# Reading a minibinder's interface with a glycosyltransferase

The target is a glycosyltransferase from Halomonadaceae, or possibly one domain of it: MTHVTAIHQFHHGVDIGDGVTNSMLFIRKLLRSMGFKSEIFAVNIPSRLQSVVKPYHGLEAYSADTTRLLQHHSMGHELGEWINKLAIPRVLVYHNITPSEFFSPGSDYRRYAELGREQLRQWRESFEGMIAVSEYNAEDLAELGYAREQVSVIPLLVDMDNLGTSEPPRPALSQTLHPSLHVRPALLFVGRIVENKRQHLLLEMLWYLHRMSEPNQQPLPMLILAGGGDTTPYGHFIRQRAHQLHLDDSLIMPGKVDDQLLQALYQHSDAFVCASAHEGFGMPLLEAMVAGCPVVAMNTSNIPHTLGEGGLVLNEQDPATMAAAVGLMLEDSALRRSVLEGQHRSLGRYQPSLLAEQLKSWLHTTLNITPPGSTTDVQGS

The starting design is a minibinder of 65 residues: NAKILKKMIKREAKVLEKMFGGEVDLEFEEDDDDDDDDEETVKKLEKKLKKLFKIYKKKLKKRNK

Backbone model:
């Protein structure tokens, strides 16, 4: 058997801050620490990534004897026939495809979501191995005809050590966003302002929470919806809804925020709230847990799998129920501490050293691949 | 989690009592078995919470105008 020395990666698109791109960068770090050559290949490469990501045609130069390819999949794309013609044996890394019903009928996004699922069905026999980033996504593959016992779950999503910061303390939110945050609790959601994130349910939750807070003369919480898309039709609907609910002075929509403000939001908010109908992995959930921000989320899609023991995960999709849970979280310090302890335990699943061992073991067990620097104790774990 | 659901029910029943002067007739009796996290107990408590919020929504709607 020829010795594998390179494990490369492909995804049709890459972008700064993109979850799949961050996953590929993390995986490359792990593979290189084991002694493999590893490069990332994509179709459209933004200028800021051209020093770290290579054009996809470069994959045509590699030998099947010494090279394997991690094929990341999160949406349909036009290179399905091209990738099947590569000589390199391929491994599926499945991240998630948003269900097509969350996209407008006739839209390109709906078409590519449907294509992506069809490509997975057609590729059932095409891979040397399959990795899903969560149990939810492994079950999603099973529904598409993959043998569940052949799908391994390894959450190779991000270098968790890079999510936290040792940066200097951040200014209070009252100084950077709204003076009332000196007194009023801050409820945070981070994500694009789009229908499947259901930010309108968070507004309804806020309305109920205000009604529940007023009889006790407690400061009325504010809701912060960080993320792009605030100027789209749905973003305008959110602002109009806030006006109808008399919540104009309790809603902050800052748009996309820089990394410093984002870290301050996670660190200083009193709760992270999530009513999404669908999340891929839900990276903001992980970021909230790393920052020690207690999470309250609805039980949909990947959310309970991402959170594990962390957060309060609600079976009811009702905004009033969510408001009651948030109210209790804000008031009951013992509950809040218990939730944070569960979040801390849950983060153990994402430790880079654990994930490195899982990947190394998987390569050996599933693909019969041993790292080229296998005297062990070379840099990296 | 049954303990968390019981705390939510108790807190919100108290809020309703405060808002509407104790006119909420909700059968709110704790049972030691209600602390079990089995599926049947959790569903029972979720049902009680839904009932409480149905009353809450109705009374808020009447009061809002």
């Amino acid at each position: 058997m020829t010795h594998v020395t390179a494990i490369h990666q492909f995804h049709h698109g890459v972008d700064i801050g993109d979850g799949v791109t961050n996953s590929m960068l993390f995986i490359r770090k792990l593979l290189r620490s084991m002694g493999f050559k590893s490069e990332i290949f994509a179709v459209n490469i933004p200028s800021r990534l051209q020093s770290v990501v290579k054009p996809y045609h470069g994959l045509e130069a590699y030998s099947a004897d010494t090279t394997r390819l991690l094929q990341h999949h999160s949406m349909g794309h036009e290179l399905g026939e091209w990738i099947n013609k590569l000589a390199i044996p391929r491994v599926l890394v499945y991240h998630n495809i948003t269900p097509s019903e969350f996209f407008s009928p006739g839209s390109d996004y709906r078409r590519y979501a449907e294509l992506g699922r069809e490509q997975l069905r057609q590729w059932r026999e095409s891979f040397e191995g399959m990795i899903a980033v969560s149990e939810y996504n492994a079950e999603d593959l099973a529904e598409l005809g993959y043998a569940r016992e052949q799908v391994s779950v390894i959450p190779l999503l991000v270098d968790m050590d890079n999510l936290g910061t040792s940066e200097p303390p951040r200014p209070a939110l009252s100084q950077t966003l709204h003076p009332s945050l000196h007194v009023r609790p801050a409820l945070l959601f981070v994500g694009r302002i789009v229908e499947n994130k259901r930010q309108h349910l968070l507004l309804e939750m806020l309305w109920y929470l205000h009604r529940m807070s007023e009889p006790n003369q407690q400061p009325l919480p504010m809701l912060i919806l960080a993320g792009g898309g605030d100027t789209t039709p749905y973003g305008h609907f959110i602002r109009q809804r806030a006006h109808q609910l008399h919540l104009d002075d309790s809603l902050i929509m800052p748009g996309k925020v820089d990394d410093q403000l984002l870290q301050a939001l996670y660190q200083h908010s009193d709760a992270f709230v999530c009513a999404s109908a669908h999340e891929g992995f839900g990276m903001p959930l992980l970021e909230a847990m790393v920052a020690g921000c207690p999470v309250v989320a609805m039980n949909t899609s990947n959310i309970p799998h991402t959170l594990g023991e962390g957060g309060l995960v609600l079976n009811e999709q009702d905004p009033a129920t969510m408001a009651a849970a948030v109210g209790l979280m804000l008031e009951d310090s013992a509950l809040r501490r218990s939730v944070l302890e569960g979040q801390h335990r849950s983060l153990g699943r994402y430790q880079p050293s654990l994930l490195a061992e899982q990947l190394k073991s998987w390569l050996h067990t599933t693909l019969n691949i041993t790292p080229p620097g296998s005297t062990t104790d070379v840099q990296g774990s | 989690n049954a303990k968390i659901l019981k705390k939510m029910i108790k807190r919100e029943a108290k809020v309703l009592e405060k808002m509407f002067g104790g006119e909420v007739d909700l059968e709110f009796e704790e049972d030691d078995d209600d602390d079990d996290d089995d599926e049947e107990t959790v569903k029972k408590l979720e049902k009680k919470l839904k009932k409480l919020f149905k009353i809450y929504k109705k009374k808020l709607k009447k009061r809002n105008k």

The site lies largely on two helical stretches of the target. One carries Trp207, Tyr208, Arg211 and Met212. The other carries Ala320, Thr321, Ala324, Ala325, Gly327, Leu328 and Glu331, with Leu335 just beyond. Strands supply Leu312 and Leu314, and the surrounding loops supply Pro215, Asn216, Asn315, Glu316, Asp318 and Asp332.

All structures and binding effects described here are computed by a model, and none is measured in the laboratory. Each mutant is made from the running best and compared with it. The first running best is the starting design, which the model cannot place on the target with confidence.

## 1. Lys18→Gln

Lys18→Gln, in the binder's first helix, is predicted to be deleterious. Glutamine keeps a polar side chain but gives up lysine's positive charge and some of its reach. Neither version has a reliable position on the target, so no contact explains the decline. The starting design remains the running best.

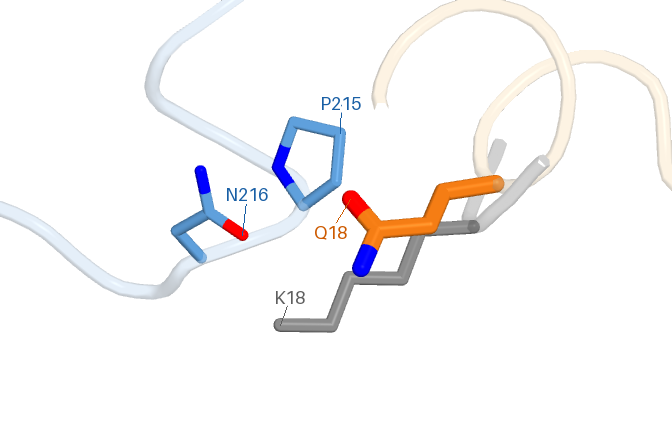
Lys18→Gln is shown with the target's Pro215 and Asn216, with the old side chain gray, the new one orange and target residues blue. These views use one predicted model apiece and draw its polar contacts as dashes; the description keeps to bonds found in a majority of the models.

## 2. Glu46→Asp and Leu60→Phe

Together, Glu46→Asp and Leu60→Phe are disfavored by the calculation. Both lie in the binder's second helix. The first shortens an acidic side chain, and the second replaces a branched hydrocarbon with a larger, flat ring. The binding mode stays uncertain, and the loss cannot be assigned to either change. Both are dropped.

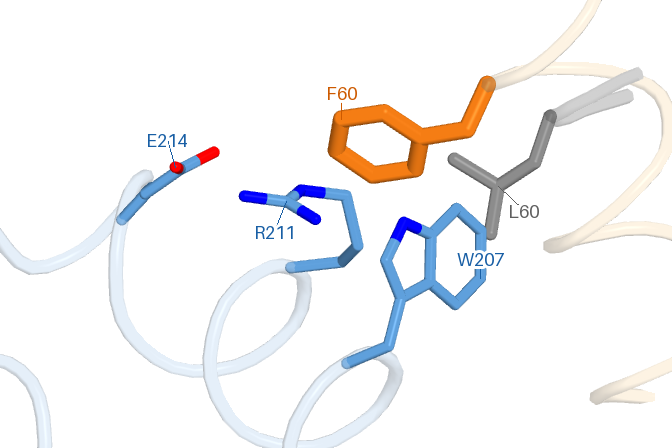
Leu60→Phe is shown with the target's Trp207, Arg211 and Glu214.

## 3. Lys18→Leu

Making the binder's Lys18 a leucine is predicted to be harmful. A hydrophobic replacement thus fares poorly, as the polar one did. Both remove a positive charge, which may matter, but without a dependable model of the complex that is only a guess. Lys18 stays.

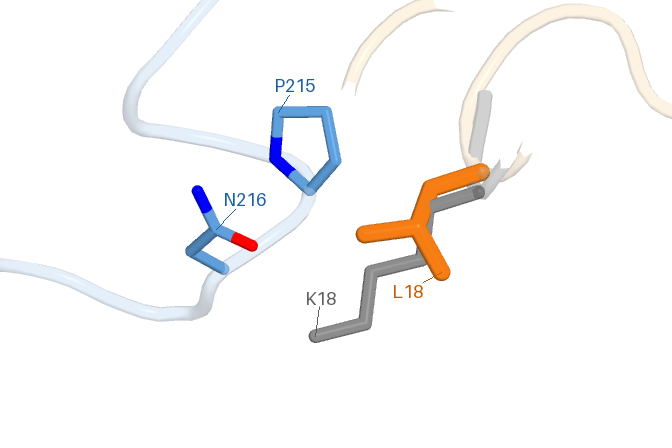
Lys18→Leu is shown with the target's Pro215 and Asn216.

## 4. Glu29→Leu, Glu46→Gln and Tyr56→Gln

The combination of Glu29→Leu, Glu46→Gln and Tyr56→Gln is predicted to be neutral. It removes a negative charge from the binder's loop, and another negative charge and an aromatic ring from its second helix. The binder still has no convincing placement, so this says little about what those positions need in a formed interface. None of the changes is kept.

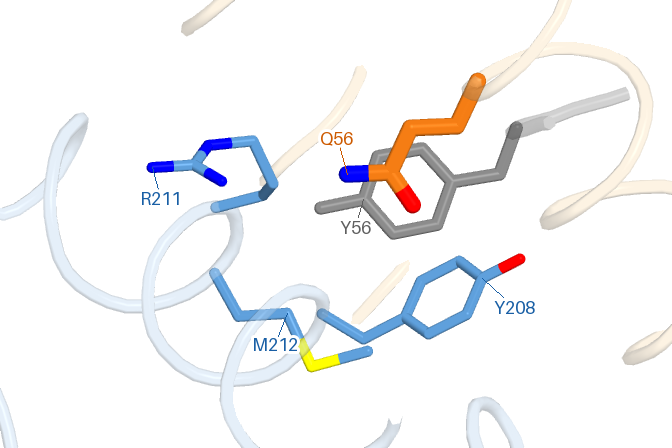
Tyr56→Gln is shown with the target's Tyr208, Arg211 and Met212.

## 5. Val15→Leu and Phe53→Ile

Val15→Leu with Phe53→Ile is predicted to be strongly beneficial. For the first time, the binder takes up a well-defined position. Leu15, in its first helix, rests against the target's Met212, while Ile53, in its second, lies on the target's Ala320 and Thr321.

Leucine reaches farther than valine and is more comfortable in a helix. Isoleucine is less bulky than phenylalanine and may let the binder sit closer to the target's small side chains. Either effect could contribute, since the changes are not tested separately. This mutant becomes the running best.

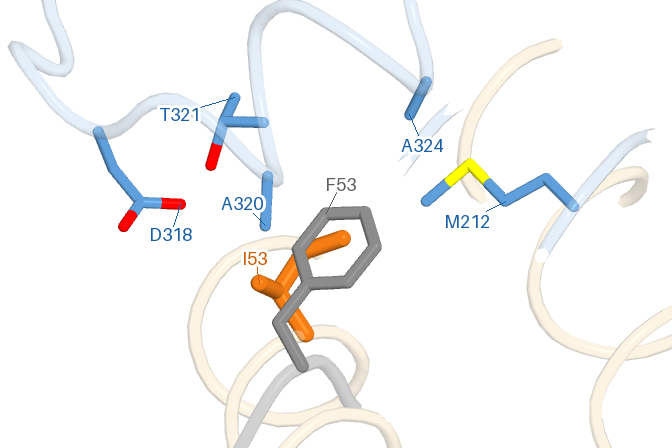
Phe53→Ile is shown with the target's Met212, Asp318, Ala320, Thr321 and Ala324.

## 6. Arg11→Phe, Ile53→Gln and Tyr56→Asp

The calculation strongly disfavors the set of Arg11→Phe, Ile53→Gln and Tyr56→Asp. In the running best, the binder's Arg11 lies along the target's Gly327 and Leu328 and forms a salt bridge with Glu331. The binder's Ile53 covers the target's Ala320 and Thr321, and its Tyr56 leans on Met212.

The mutant can no longer be placed with confidence. It removes a charge pair and puts polar groups at two packing positions, where shedding their bound water would be costly. This mutant alone cannot show which change does the damage, and the whole set is discarded.

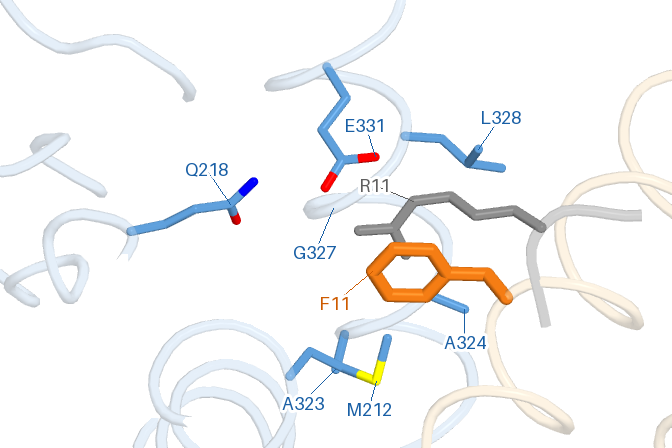
Arg11→Phe is shown with nearby target residues, including Ala324, Gly327, Leu328 and Glu331.

## 7. Lys50→Arg

Lys50→Arg, in the binder's second helix, is predicted to be harmless but no real improvement. The lysine lies against the target's Glu316, and the arginine forms a salt bridge with that same residue. An exposed charge pair competes with water, which may be why the new bridge adds so little. The running best keeps its lysine.

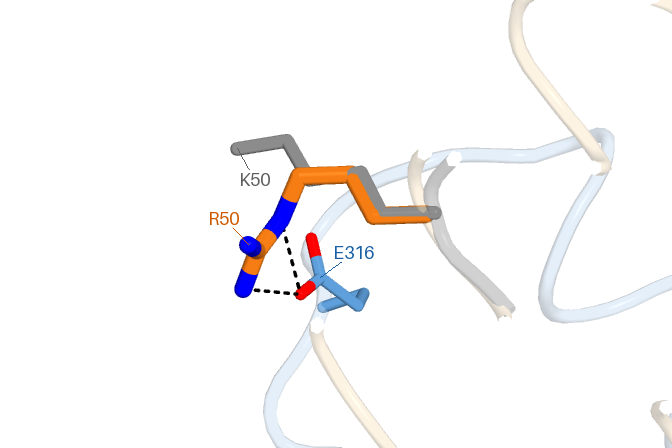
Lys50→Arg is shown with the target's Glu316.

## 8. Glu12→Met

The calculation favors Glu12→Met, in the binder's first helix. The glutamate only grazes the target's Met212 and Ala324, whereas methionine settles against both. These nonpolar neighbors offer a carboxylate no partner, so a flexible, uncharged chain probably suits the space better. Met12 joins Leu15 and Ile53 in the running best.

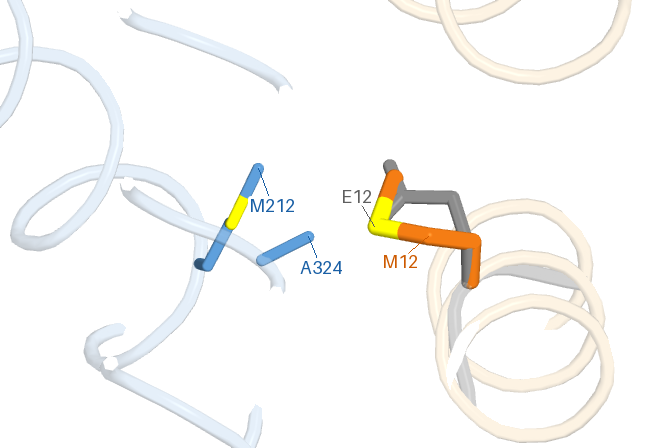
Glu12→Met is shown with the target's Met212 and Ala324.

## 9. Arg11→Phe

On its own, Arg11→Phe is predicted to be helpful. The binder loses its salt bridge with the target's Glu331, but the ring still touches that residue, keeps the contacts with Gly327 and Leu328, and extends to Ala324. Glycine and alanine leave a shallow patch on a helix, and covering it with a flat ring appears to be worth more than the charge pair. Phe11 is carried forward.

The same change was part of mutant 6. Suspicion for that result now falls on Gln53, Asp56 or both, although the comparison is imperfect because Met12 has arrived since.

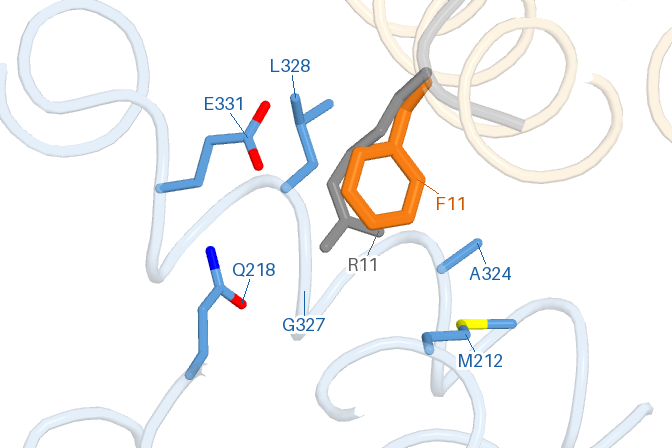
Arg11→Phe is shown with the target's Met212, Ala324, Gly327, Leu328 and Glu331 among its neighbors.

## 10. Phe11→Glu

Phe11→Glu is predicted to be severely deleterious. Where the ring spanned the target's Ala324, Gly327, Leu328 and Glu331, the glutamate only brushes Leu328. The binder's Met8 also loses its contact with Leu328, so the disturbance spreads along the first helix.

Phenylalanine and arginine can both lie across this patch. Glutamate offers less surface for packing and brings a negative charge near the target's Glu331, which probably repels it. Phe11 is retained.

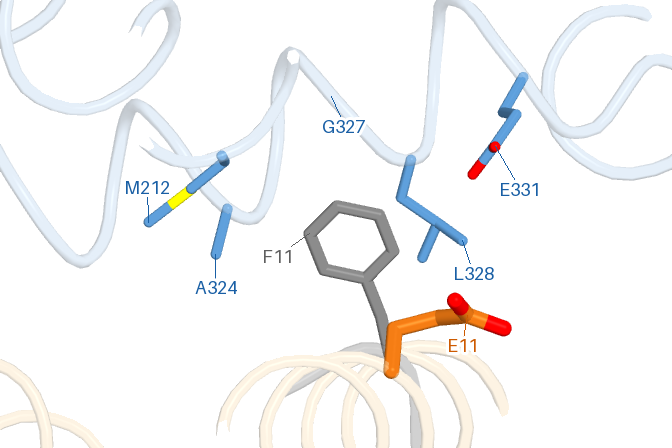
Phe11→Glu is shown with the target's Met212, Ala324, Gly327, Leu328 and Glu331.

## 11. Met12→Trp

Replacing the binder's Met12 with tryptophan is heavily disfavored by the calculation. Methionine fits against the target's Met212 and Ala324, but with tryptophan the model loses confidence in the whole complex. The rigid double ring is probably too large for a space that a slender chain can fill. Nonpolar character alone does not seem to be enough here, and Met12 stays.

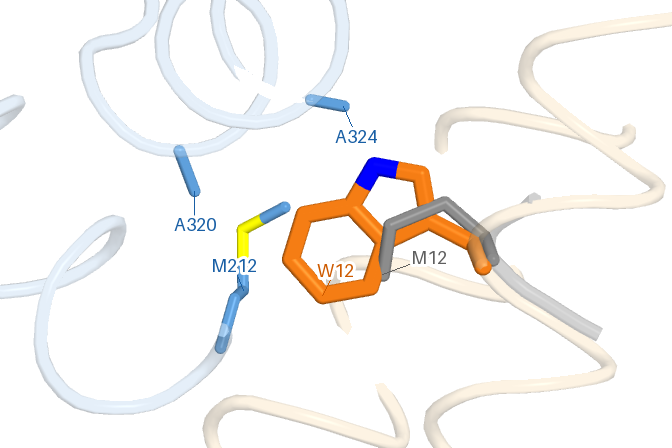
Met12→Trp is shown with the target's Met212, Ala320 and Ala324.

## 12. Lys50→Arg

With Phe11 and Met12 now in place, Lys50→Arg is predicted to be neutral. Here the lysine already forms a salt bridge with the target's Glu316 as well as lying against it, and arginine keeps the bridge. Elsewhere, the binder's Met8 trades contact with the target's Leu328 for contact with Leu314. Either positive side chain seems to serve, and the running best is unchanged.

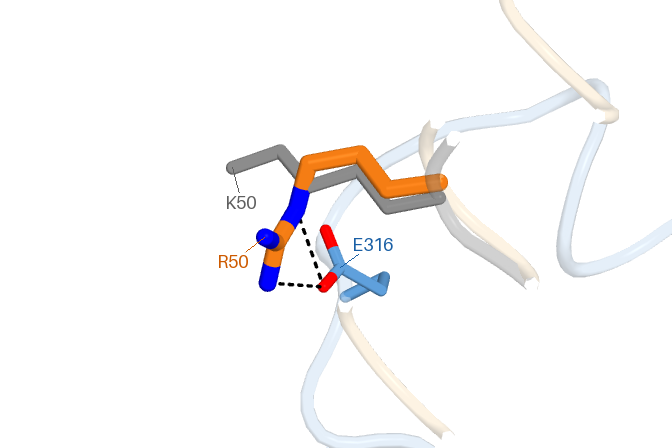
Lys50→Arg is shown beside the target's Glu316.

## 13. Glu29→Leu, Lys50→Arg and Tyr56→Phe

Combining Glu29→Leu, Lys50→Arg and Tyr56→Phe is predicted to be beneficial. The binder's loop position 29 makes no lasting contact with the target before or after. Arg50 maintains the salt bridge to the target's Glu316, and Phe56 lies on the target's Tyr208 and Met212 just as the tyrosine did. The binder's Leu15 also gains a contact with the target's Pro215.

Lys50→Arg alone made little difference, which points to the other changes or to the combination. Removing the tyrosine hydroxyl might suit a nonpolar patch, but the contacts do not settle the cause. All three changes are kept.

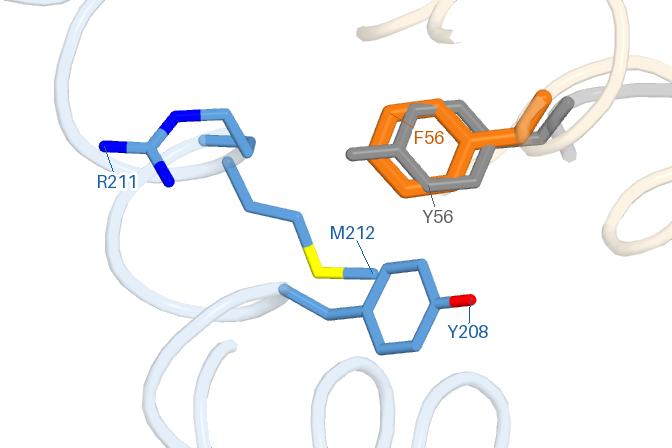
Tyr56→Phe is shown with the target's Tyr208, Arg211 and Met212.

## The resulting design

Mutant 13 is the best design overall: NAKILKKMIKFMAKLLEKMFGGEVDLEFLEDDDDDDDDEETVKKLEKKLRKLIKIFKKKLKKRNK

It carries Arg11→Phe, Glu12→Met, Val15→Leu, Glu29→Leu, Lys50→Arg, Phe53→Ile and Tyr56→Phe. The calculation favors it far above the starting design and models its interface with confidence.

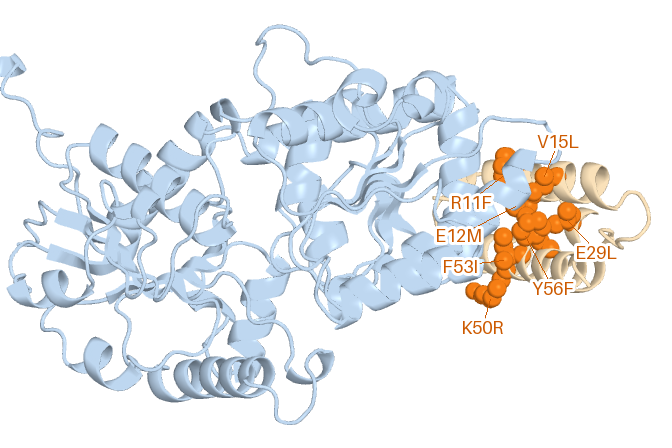
The whole final complex is shown with the target pale blue, the binder pale orange and the side chains that differ from the start as orange spheres.

## What this target wants from a binder

The predictions favor two helices presenting a well-fitted nonpolar face. On the binder's first helix, that means a flat ring at position 11 over the target's Ala324, Gly327 and Leu328, and a flexible nonpolar chain at 12 against Met212 and Ala324. Leucine at 15 reaches the target's Met212 and Pro215. On the second helix, isoleucine at 53 covers the target's Ala320 and Thr321, and an aromatic ring at 56 meets Tyr208 and Met212. The evidence for 15, 53 and 56 comes only from combined changes.

Unchanged binder residues extend this face. Ile4 meets the target's Leu312 and Leu335, Met8 meets Ala324, Ala325 and Leu328, Met19 meets Pro215, and Leu60 meets Trp207, Tyr208 and Arg211.

Around the edge, the modelled interface pairs the binder's positive charges with the target's acids: Lys7 with Asp332, Lys57 with Asp318, and either lysine or arginine at 50 with Glu316. The binder's Lys18 and Glu46 form hydrogen bonds with the target's Asn216 and Asn315, respectively.

The predictions argue most clearly against glutamate at binder position 11 and a side chain as bulky as tryptophan at 12. With less certainty, they also discourage making 53 and 56 polar together and replacing Lys18.